Target, a FAS1-like dehydratase domain-containing protein from Chloroflexota: MAEDSVITEEMRSMIDVESDETVYEIEKEPIRRWADAIGDPNPLYRNEEYAKKKRYRSIIGPPAFVDQYSFPVKLGQRQARIISPFTRKLNGGDEYEFFIPVQAGDTVTSTTKLVELLEREGRLGKMLIQIYETTYKNQNGEAVVKSRNTDISY

Starting minibinder, 69 residues: DRIPATVIGIRPFDDDDDDDPTYIALIRYTNPDGETRTYQITLRKRGAGPITPDTLRIVLPEDADDILN

Here is the predicted structure of the unmutated complex.
């Protein structure tokens, strides 16, 4: 019975271990294209003079821009995600915490870590619950976005 | 401080990507001055399964009104 746990020592060793960094360079034209694609008319996302009047260095990205549209200039090599022994999946929830906007000209780095690993018995049988946290920071070390993603497999 | 927003609606935005759909979340945000406004935030699905209002949490900075439309 106790030997039926799907959580291995290898999996536990991944808890709180940050991935390698992924690097993004934030540029004006990708911001403008994204804002146009989503139909957001906010001048902060396209008009540089307007953004500078609001005391930004340049246009800013919409809150989820880095997570949604930016393509990295460098992908981190070591990943934080573990492989579940279960094949079926459910969305256990997503949380997005926004701190400050990215600005054109920023260099943003992201890291991901497994923050919690749980085994539960539910209506669907045994489930593995994985909670990941991804942190995006600008070149000044300031958090831009933090996200939490809960994966349920069974 | 970060301020939780209320997710009041979600709709798909781009159905071309069956694996990684984009959603528009309609949120209600009350700033520190007690003023309530509605905003849209675009999100891509990161995990398995769809994004729904009861599985999505959005937390915004106190000055979110200055950066959202």
């Amino acid at each position: 019975m106790a030997e039926d746990s799907v959580i291995t020592e290898e999996m536990r060793s991944m808890i709180d271990v940050e991935s390698d960094e992924t690097v993004y360079e934030i540029e004006k034209e990708p911001i403008r294209r994204w804002a146009d694609a989503i139909g957001d008319p906010n001048p902060l996302y396209r008009n540089e003079e307007y953004a500078k009047k609001k005391r930004y260095r340049s246009i800013i990205g919409p809150p989820a821009f880095v997570d949604q549209y930016s393509f990295p200039v460098k992908l981190g090599q070591r990943q934080a995600r573990i492989i579940s022994p279960f094949t079926r999946k459910l969305n256990g929830g997503d949380e997005y915490e926004f701190f400050i906007p990215v600005q054109a000209g920023d260099t943003v780095t992201s890291t991901t870590k497994l923050v919690e690993l749980l085994e539960r018995e539910g209506r669907l049988g045994k489930m593995l619950i994985q909670i990941y946290e991804t942190t995006y920071k600008n070149q000044n070390g300031e958090a831009v976005v933090k996200s939490r993603n809960t994966d349920i497999s069974y | 401080d970060r301020i939780p927003a209320t997710v009041i609606g979600i709709r798909p935005f781009d159905d071309d990507d069956d694996d990684d759909p984009t959603y528009i979340a309609l949120i209600r945000y009350t700033n520190p001055d007690g003023e309530t406004r509605t905003y849209q935030i675009t999100l891509r699905k990161r995990g398995a399964g769809p994004i729904t209002p009861d599985t999505l949490r959005i937390v915004l900075p106190e000055d979110a009104d200055d950066i959202l439309n």

The site centres on a target strand, D94 to F98, which pairs backbone to backbone with binder T55, R57 and V59, in and just before strand 4. Binder strands 3 and 4 cover target Y96 and F98 with hydrophobic side chains, while the binder's helix reaches target N42, Y45 and P63.

All structures and binding effects here are computed, and none is measured. Each variant applies swaps to the incumbent, the best binder so far.

## Positions 2, 57 and 66

Q: What does R2S + R57Y + D66S do?

A: It is predicted to be very harmful. Binder R2 lies against target E97 and F99, R57 rests on target E95, and D66 grazes target L44. The variant has no reliable pose. Removing arginines beside glutamates may be costly, but no swap is isolated.

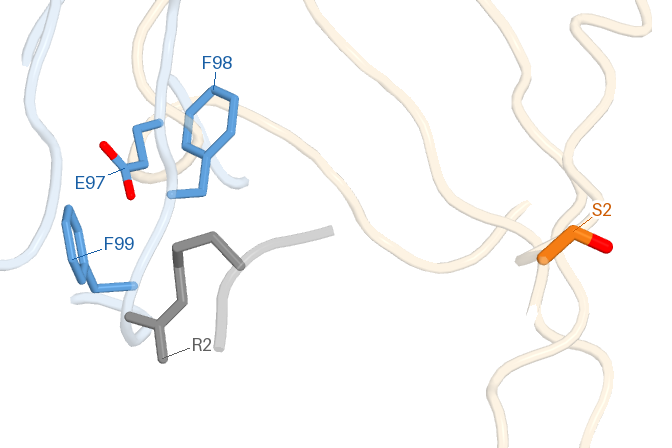
R2S overlaid on the incumbent's pose, with the old side chain gray, the new one orange and target E97, F98 and F99 blue. Dashes in these pictures mark polar contacts in a single prediction; some don't hold up in repeat predictions, and the text doesn't count them.

## Position 46

Q: How does the loop swap R46F fare?

A: Predicted affinity is about the same, so the incumbent stays. Arginine forms a salt bridge and a hydrogen bond with target D67, which phenylalanine only brushes. Those polar links appear dispensable.

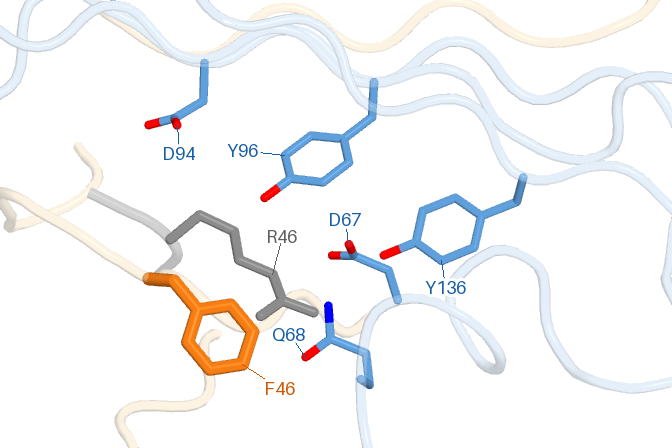
R46F with target D67, Q68, D94, Y96 and Y136.

## Position 14

Q: What follows from D14R, a charge reversal in a loop?

A: It outperforms in silico and becomes the incumbent. Neither side chain holds a steady target contact. Elsewhere, the backbone of binder L68 gains a hydrogen bond to target N42, and binder R2 leaves target E97. Direct contacts do not explain the gain, though a less negative binder may suit this acidic site.

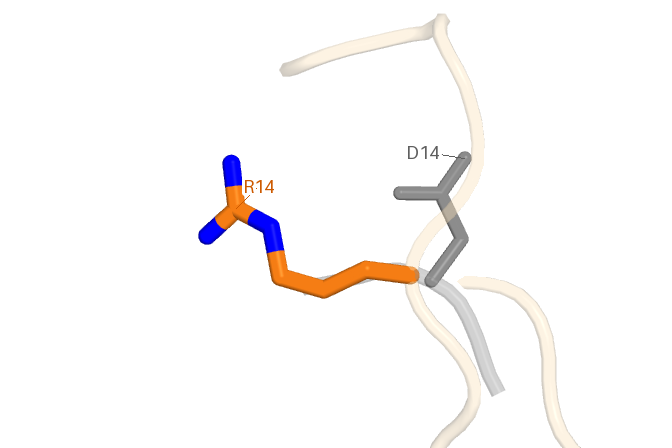
D14R, with no target residue near enough to draw.

## Position 55

Q: Does T55N, just before strand 4, matter?

A: It is predicted to be harmless, without earning a place. Asparagine keeps the backbone bond to target D94 and adds packing on target G93, while binder L68 loses its bond to target N42. A main-chain interaction plausibly tolerates either side chain.

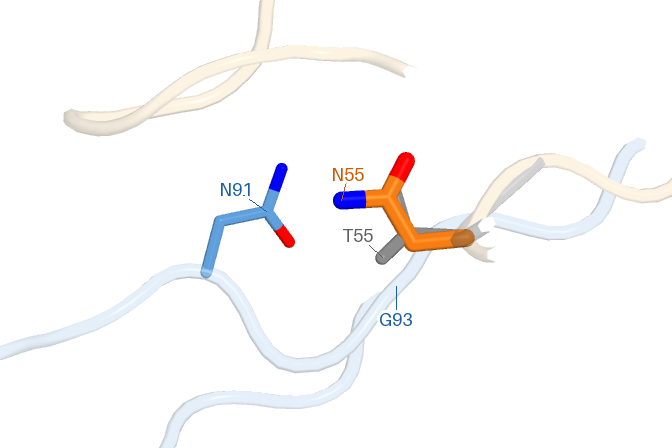
T55N beside target N91 and G93.

## Positions 46, 48 and 60

Q: What about R46I + A48Q + L60N, all in loops?

A: Predicted affinity is far lower. In the incumbent, R46 bonds to the backbone of target D67 and Y69, A48 meets target K89, and L60 leans on target F98. The variant cannot be placed with confidence. Since R46F is tolerated, crowding at 48 or polarity at 60 seems likelier to blame, although isoleucine at 46 is not cleared.

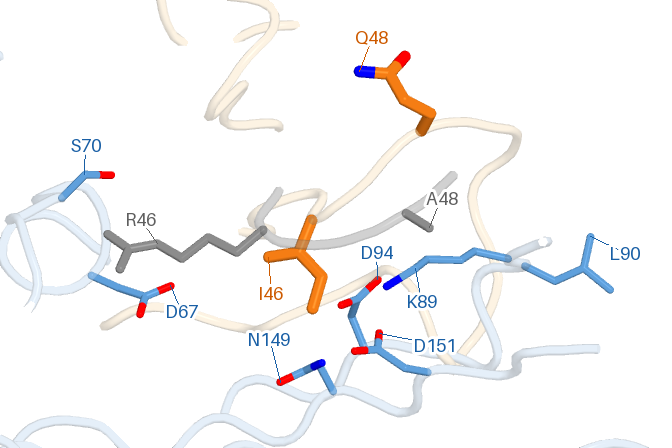
R46I + A48Q overlaid on the incumbent's pose, near target D67, K89 and D94.

## Positions 57, 58 and 60

Q: How does the binder take R57E + I58P + L60V?

A: This set is expected to hurt greatly. Binder R57 forms a salt bridge with target E95, I58 covers target Y96 and F98, and L60 also touches that phenylalanine. No dependable pose emerges afterwards. Glutamate could repel target E95, and proline, lacking a backbone NH, could distort strand 4.

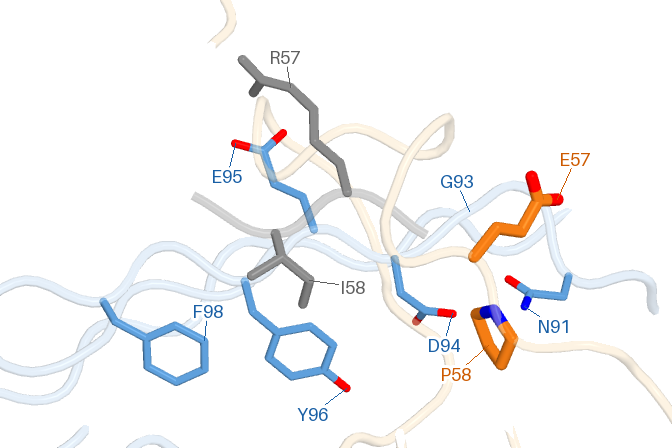
R57E + I58P overlaid on the incumbent's pose, near target E95, Y96 and F98.

## Positions 41, 59 and 66

Q: What comes of I41S + V59A + D66R?

A: It underperforms badly in silico. Binder I41 sits against target F98, V59 pairs with the target strand and touches its E97, and D66 skims target L44. The variant's placement is uncertain. Serine and alanine offer less hydrophobic surface and favor strands less, which may undermine the sheet.

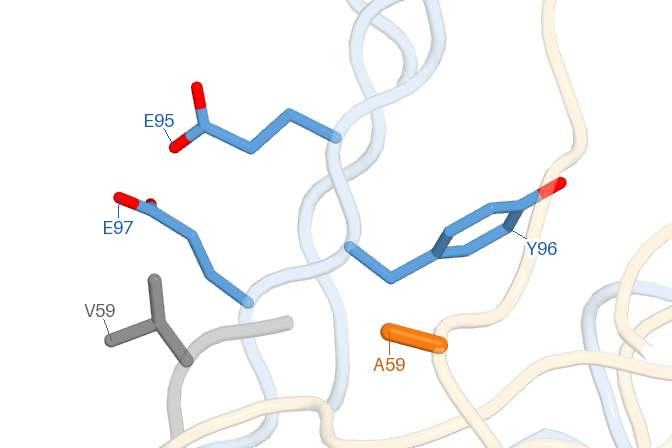
V59A overlaid on the incumbent's pose, with target E95, Y96 and E97.

## Positions 4, 50 and 51

Q: What about P4E + P50A + I51M, all in loops?

A: Predicted affinity is higher, and these swaps join D14R in the incumbent. Position 4 still lacks a steady contact, and A50 keeps proline's backbone bond to target N91. The faint contacts of position 51 shift from target N91 and D94 to D94 and Y96.

Elsewhere, binder R2 gains a hydrogen bond to the backbone of target F98, while binder L60 leaves that residue. Binder Y39 now bonds to target D40 and rests on target P63. Removing prolines may let the binder settle differently, but no single swap can take the credit.

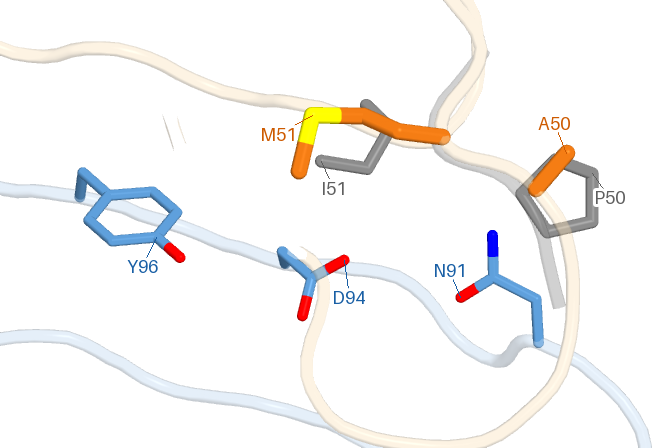
P50A + I51M with target N91, D94 and Y96.

## Position 66

Q: Does D66N, in the helix, change anything?

A: Little changes in silico, and the swap is not kept. Both side chains only graze target L44, suggesting that the negative charge contributes little. Binder T55 loses a hydrogen bond to target N91 at no evident cost.

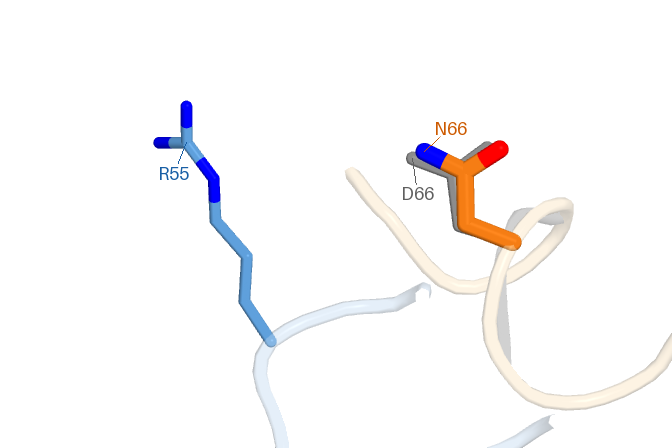
D66N near target R55.

## Positions 22, 48 and 69

Q: How does T22L + A48P + N69H compare?

A: The combination is predicted to be severely harmful. Binder T22, in strand 2, lightly touches target Q68, as the binder's terminal N69 does target N42. Binder A48 nestles against target K89. The variant finds no convincing pose. Proline may restrict the loop at 48, though the other swaps could contribute.

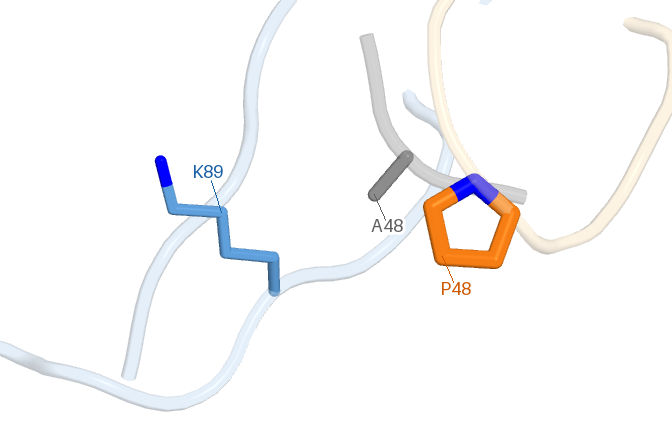
A48P overlaid on the incumbent's pose, beside target K89.

## Positions 59, 61 and 67

Q: What is the effect of V59D + P61F + I67F?

A: Predicted affinity is much lower. Binder V59 lies against target E97, P61 against target F98 and F99, and I67 against target P101. With no trustworthy pose for the variant, causes are inferred: aspartate may repel target E97 and weaken strand pairing, and the phenylalanines may be too bulky.

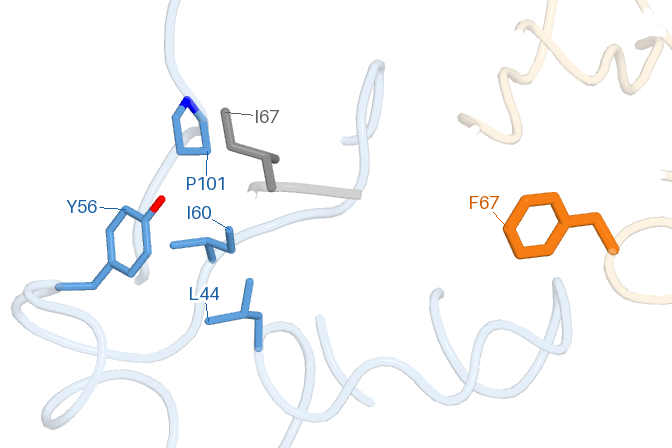
I67F overlaid on the incumbent's pose, among target L44, Y56, I60 and P101.

## Position 44

Q: What does R44K do in strand 3?

A: It is expected neither to help nor to hurt, so arginine stays. Lysine retains the packing on target Q68 and the backbone bond to target Y96, but loses the bond to target D67. Binder Y39 also lets go of target D40 and P63, so those contacts seem optional.

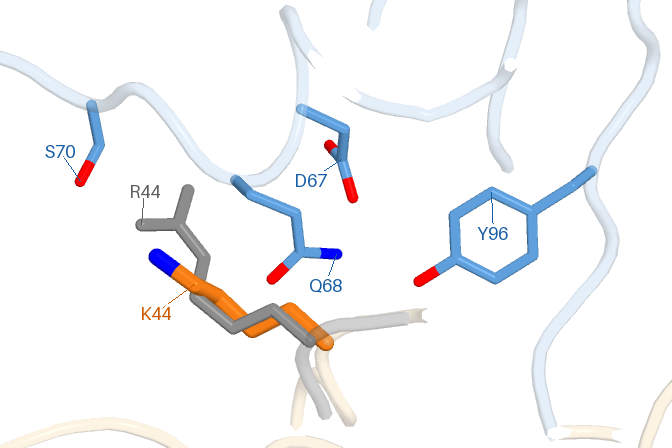
R44K with target D67, Q68, S70 and Y96.

## Positions 22, 38 and 48

Q: Where does T22L + T38E + A48P land?

A: It underperforms in silico by a wide margin. Binder T38, in strand 3, has no lasting target contact, while T22 brushes target Q68 and A48 meets target K89. Again no reliable pose results. The recurrence of T22L + A48P casts suspicion on that pair without separating its members.

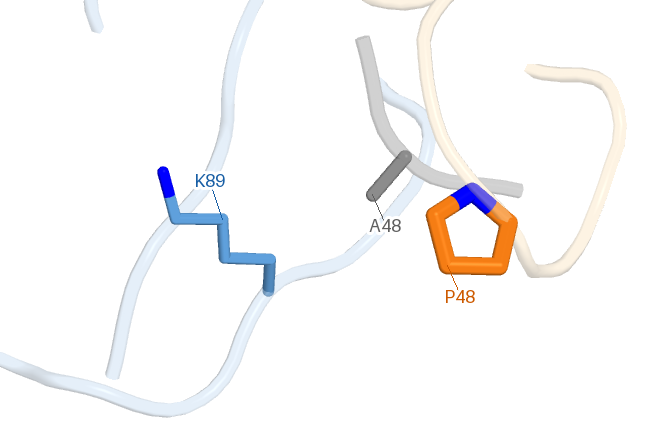
A48P superimposed on the incumbent's pose, next to target K89.

## Position 59

Q: How does V59I fare in strand 4?

A: Predicted affinity holds level, and valine remains. Isoleucine preserves the backbone bonds to target Y96 and F98 and touches target E95 as well as E97. Both side chains are hydrophobic and beta-branched, which probably suits the paired strand.

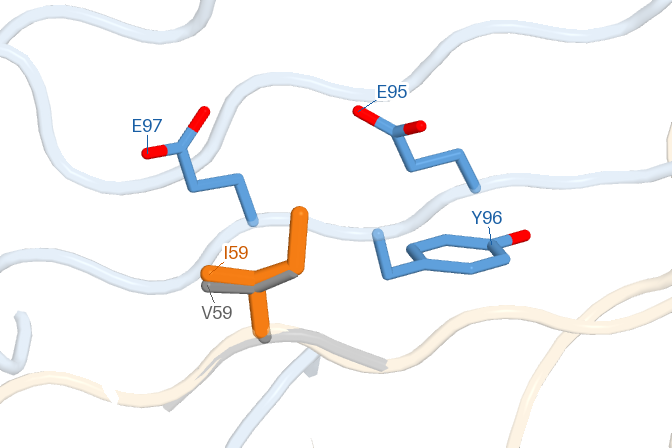
V59I against target E95, Y96 and E97.

## Position 55 again

Q: What happens with T55S?

A: The swap is predicted to be harmless but is not carried forward. Serine loses the hydrogen bond to target N91 and keeps the backbone pairing with target D94. As with asparagine, the main chain appears to be what counts.

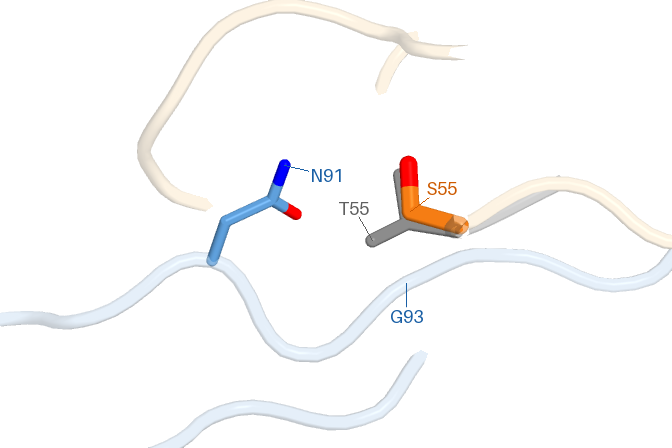
T55S beside target N91 and G93.

## Positions 13, 57 and 68

Q: What does F13Q + R57H + L68M bring?

A: It roughly ties in silico, leaving the incumbent in place. Binder loop residue 13 trades packing on target I38 for a glancing touch on target A37. Binder H57 loses the salt bridge to target E95 but keeps its packing and strand pairing. Binder M68 stays on target P63 without the bond to target N42. The preserved pairing may explain this tolerance.

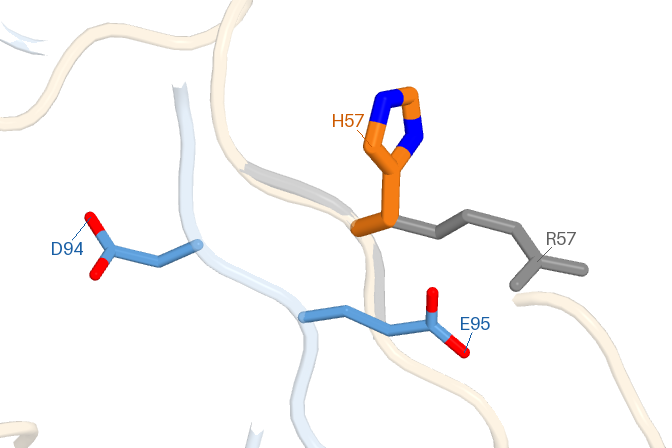
R57H with target D94 and E95.

## The resulting design

The best design carries P4E + D14R + P50A + I51M, with higher predicted affinity than the start and a confidently modelled interface: DRIEATVIGIRPFRDDDDDDPTYIALIRYTNPDGETRTYQITLRKRGAGAMTPDTLRIVLPEDADDILN

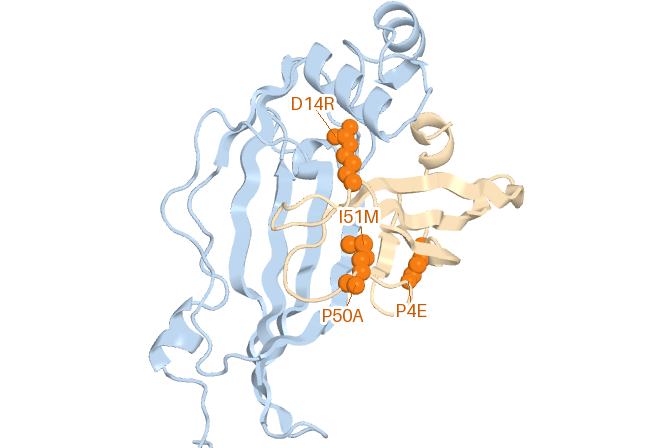
The whole final complex, target pale blue and binder pale orange, with side chains that differ from the start as orange spheres.

## What this target wants

The predictions favor a binder whose positions 55, 57 and 59 pair through their backbones with target D94, Y96 and F98. Threonine, asparagine or serine serves at 55, arginine or histidine at 57, and valine or isoleucine at 59. Hydrophobic binder residues I41, L43, L56, I58 and P61 cover target Y96 and F98, with binder I67 and L68 extending the interface to target P101 and P63.

The polar side-chain links of binder 44 and 46 look replaceable, and the predicted gains come from loop swaps with little direct side-chain contact. The predictions argue against proline at binder 48 or 58, acidic residues at 57 or 59 facing the target's glutamates, and trimming the hydrophobic side chains at 41 and 59. Each of those warnings rests on combined swaps and remains an inference.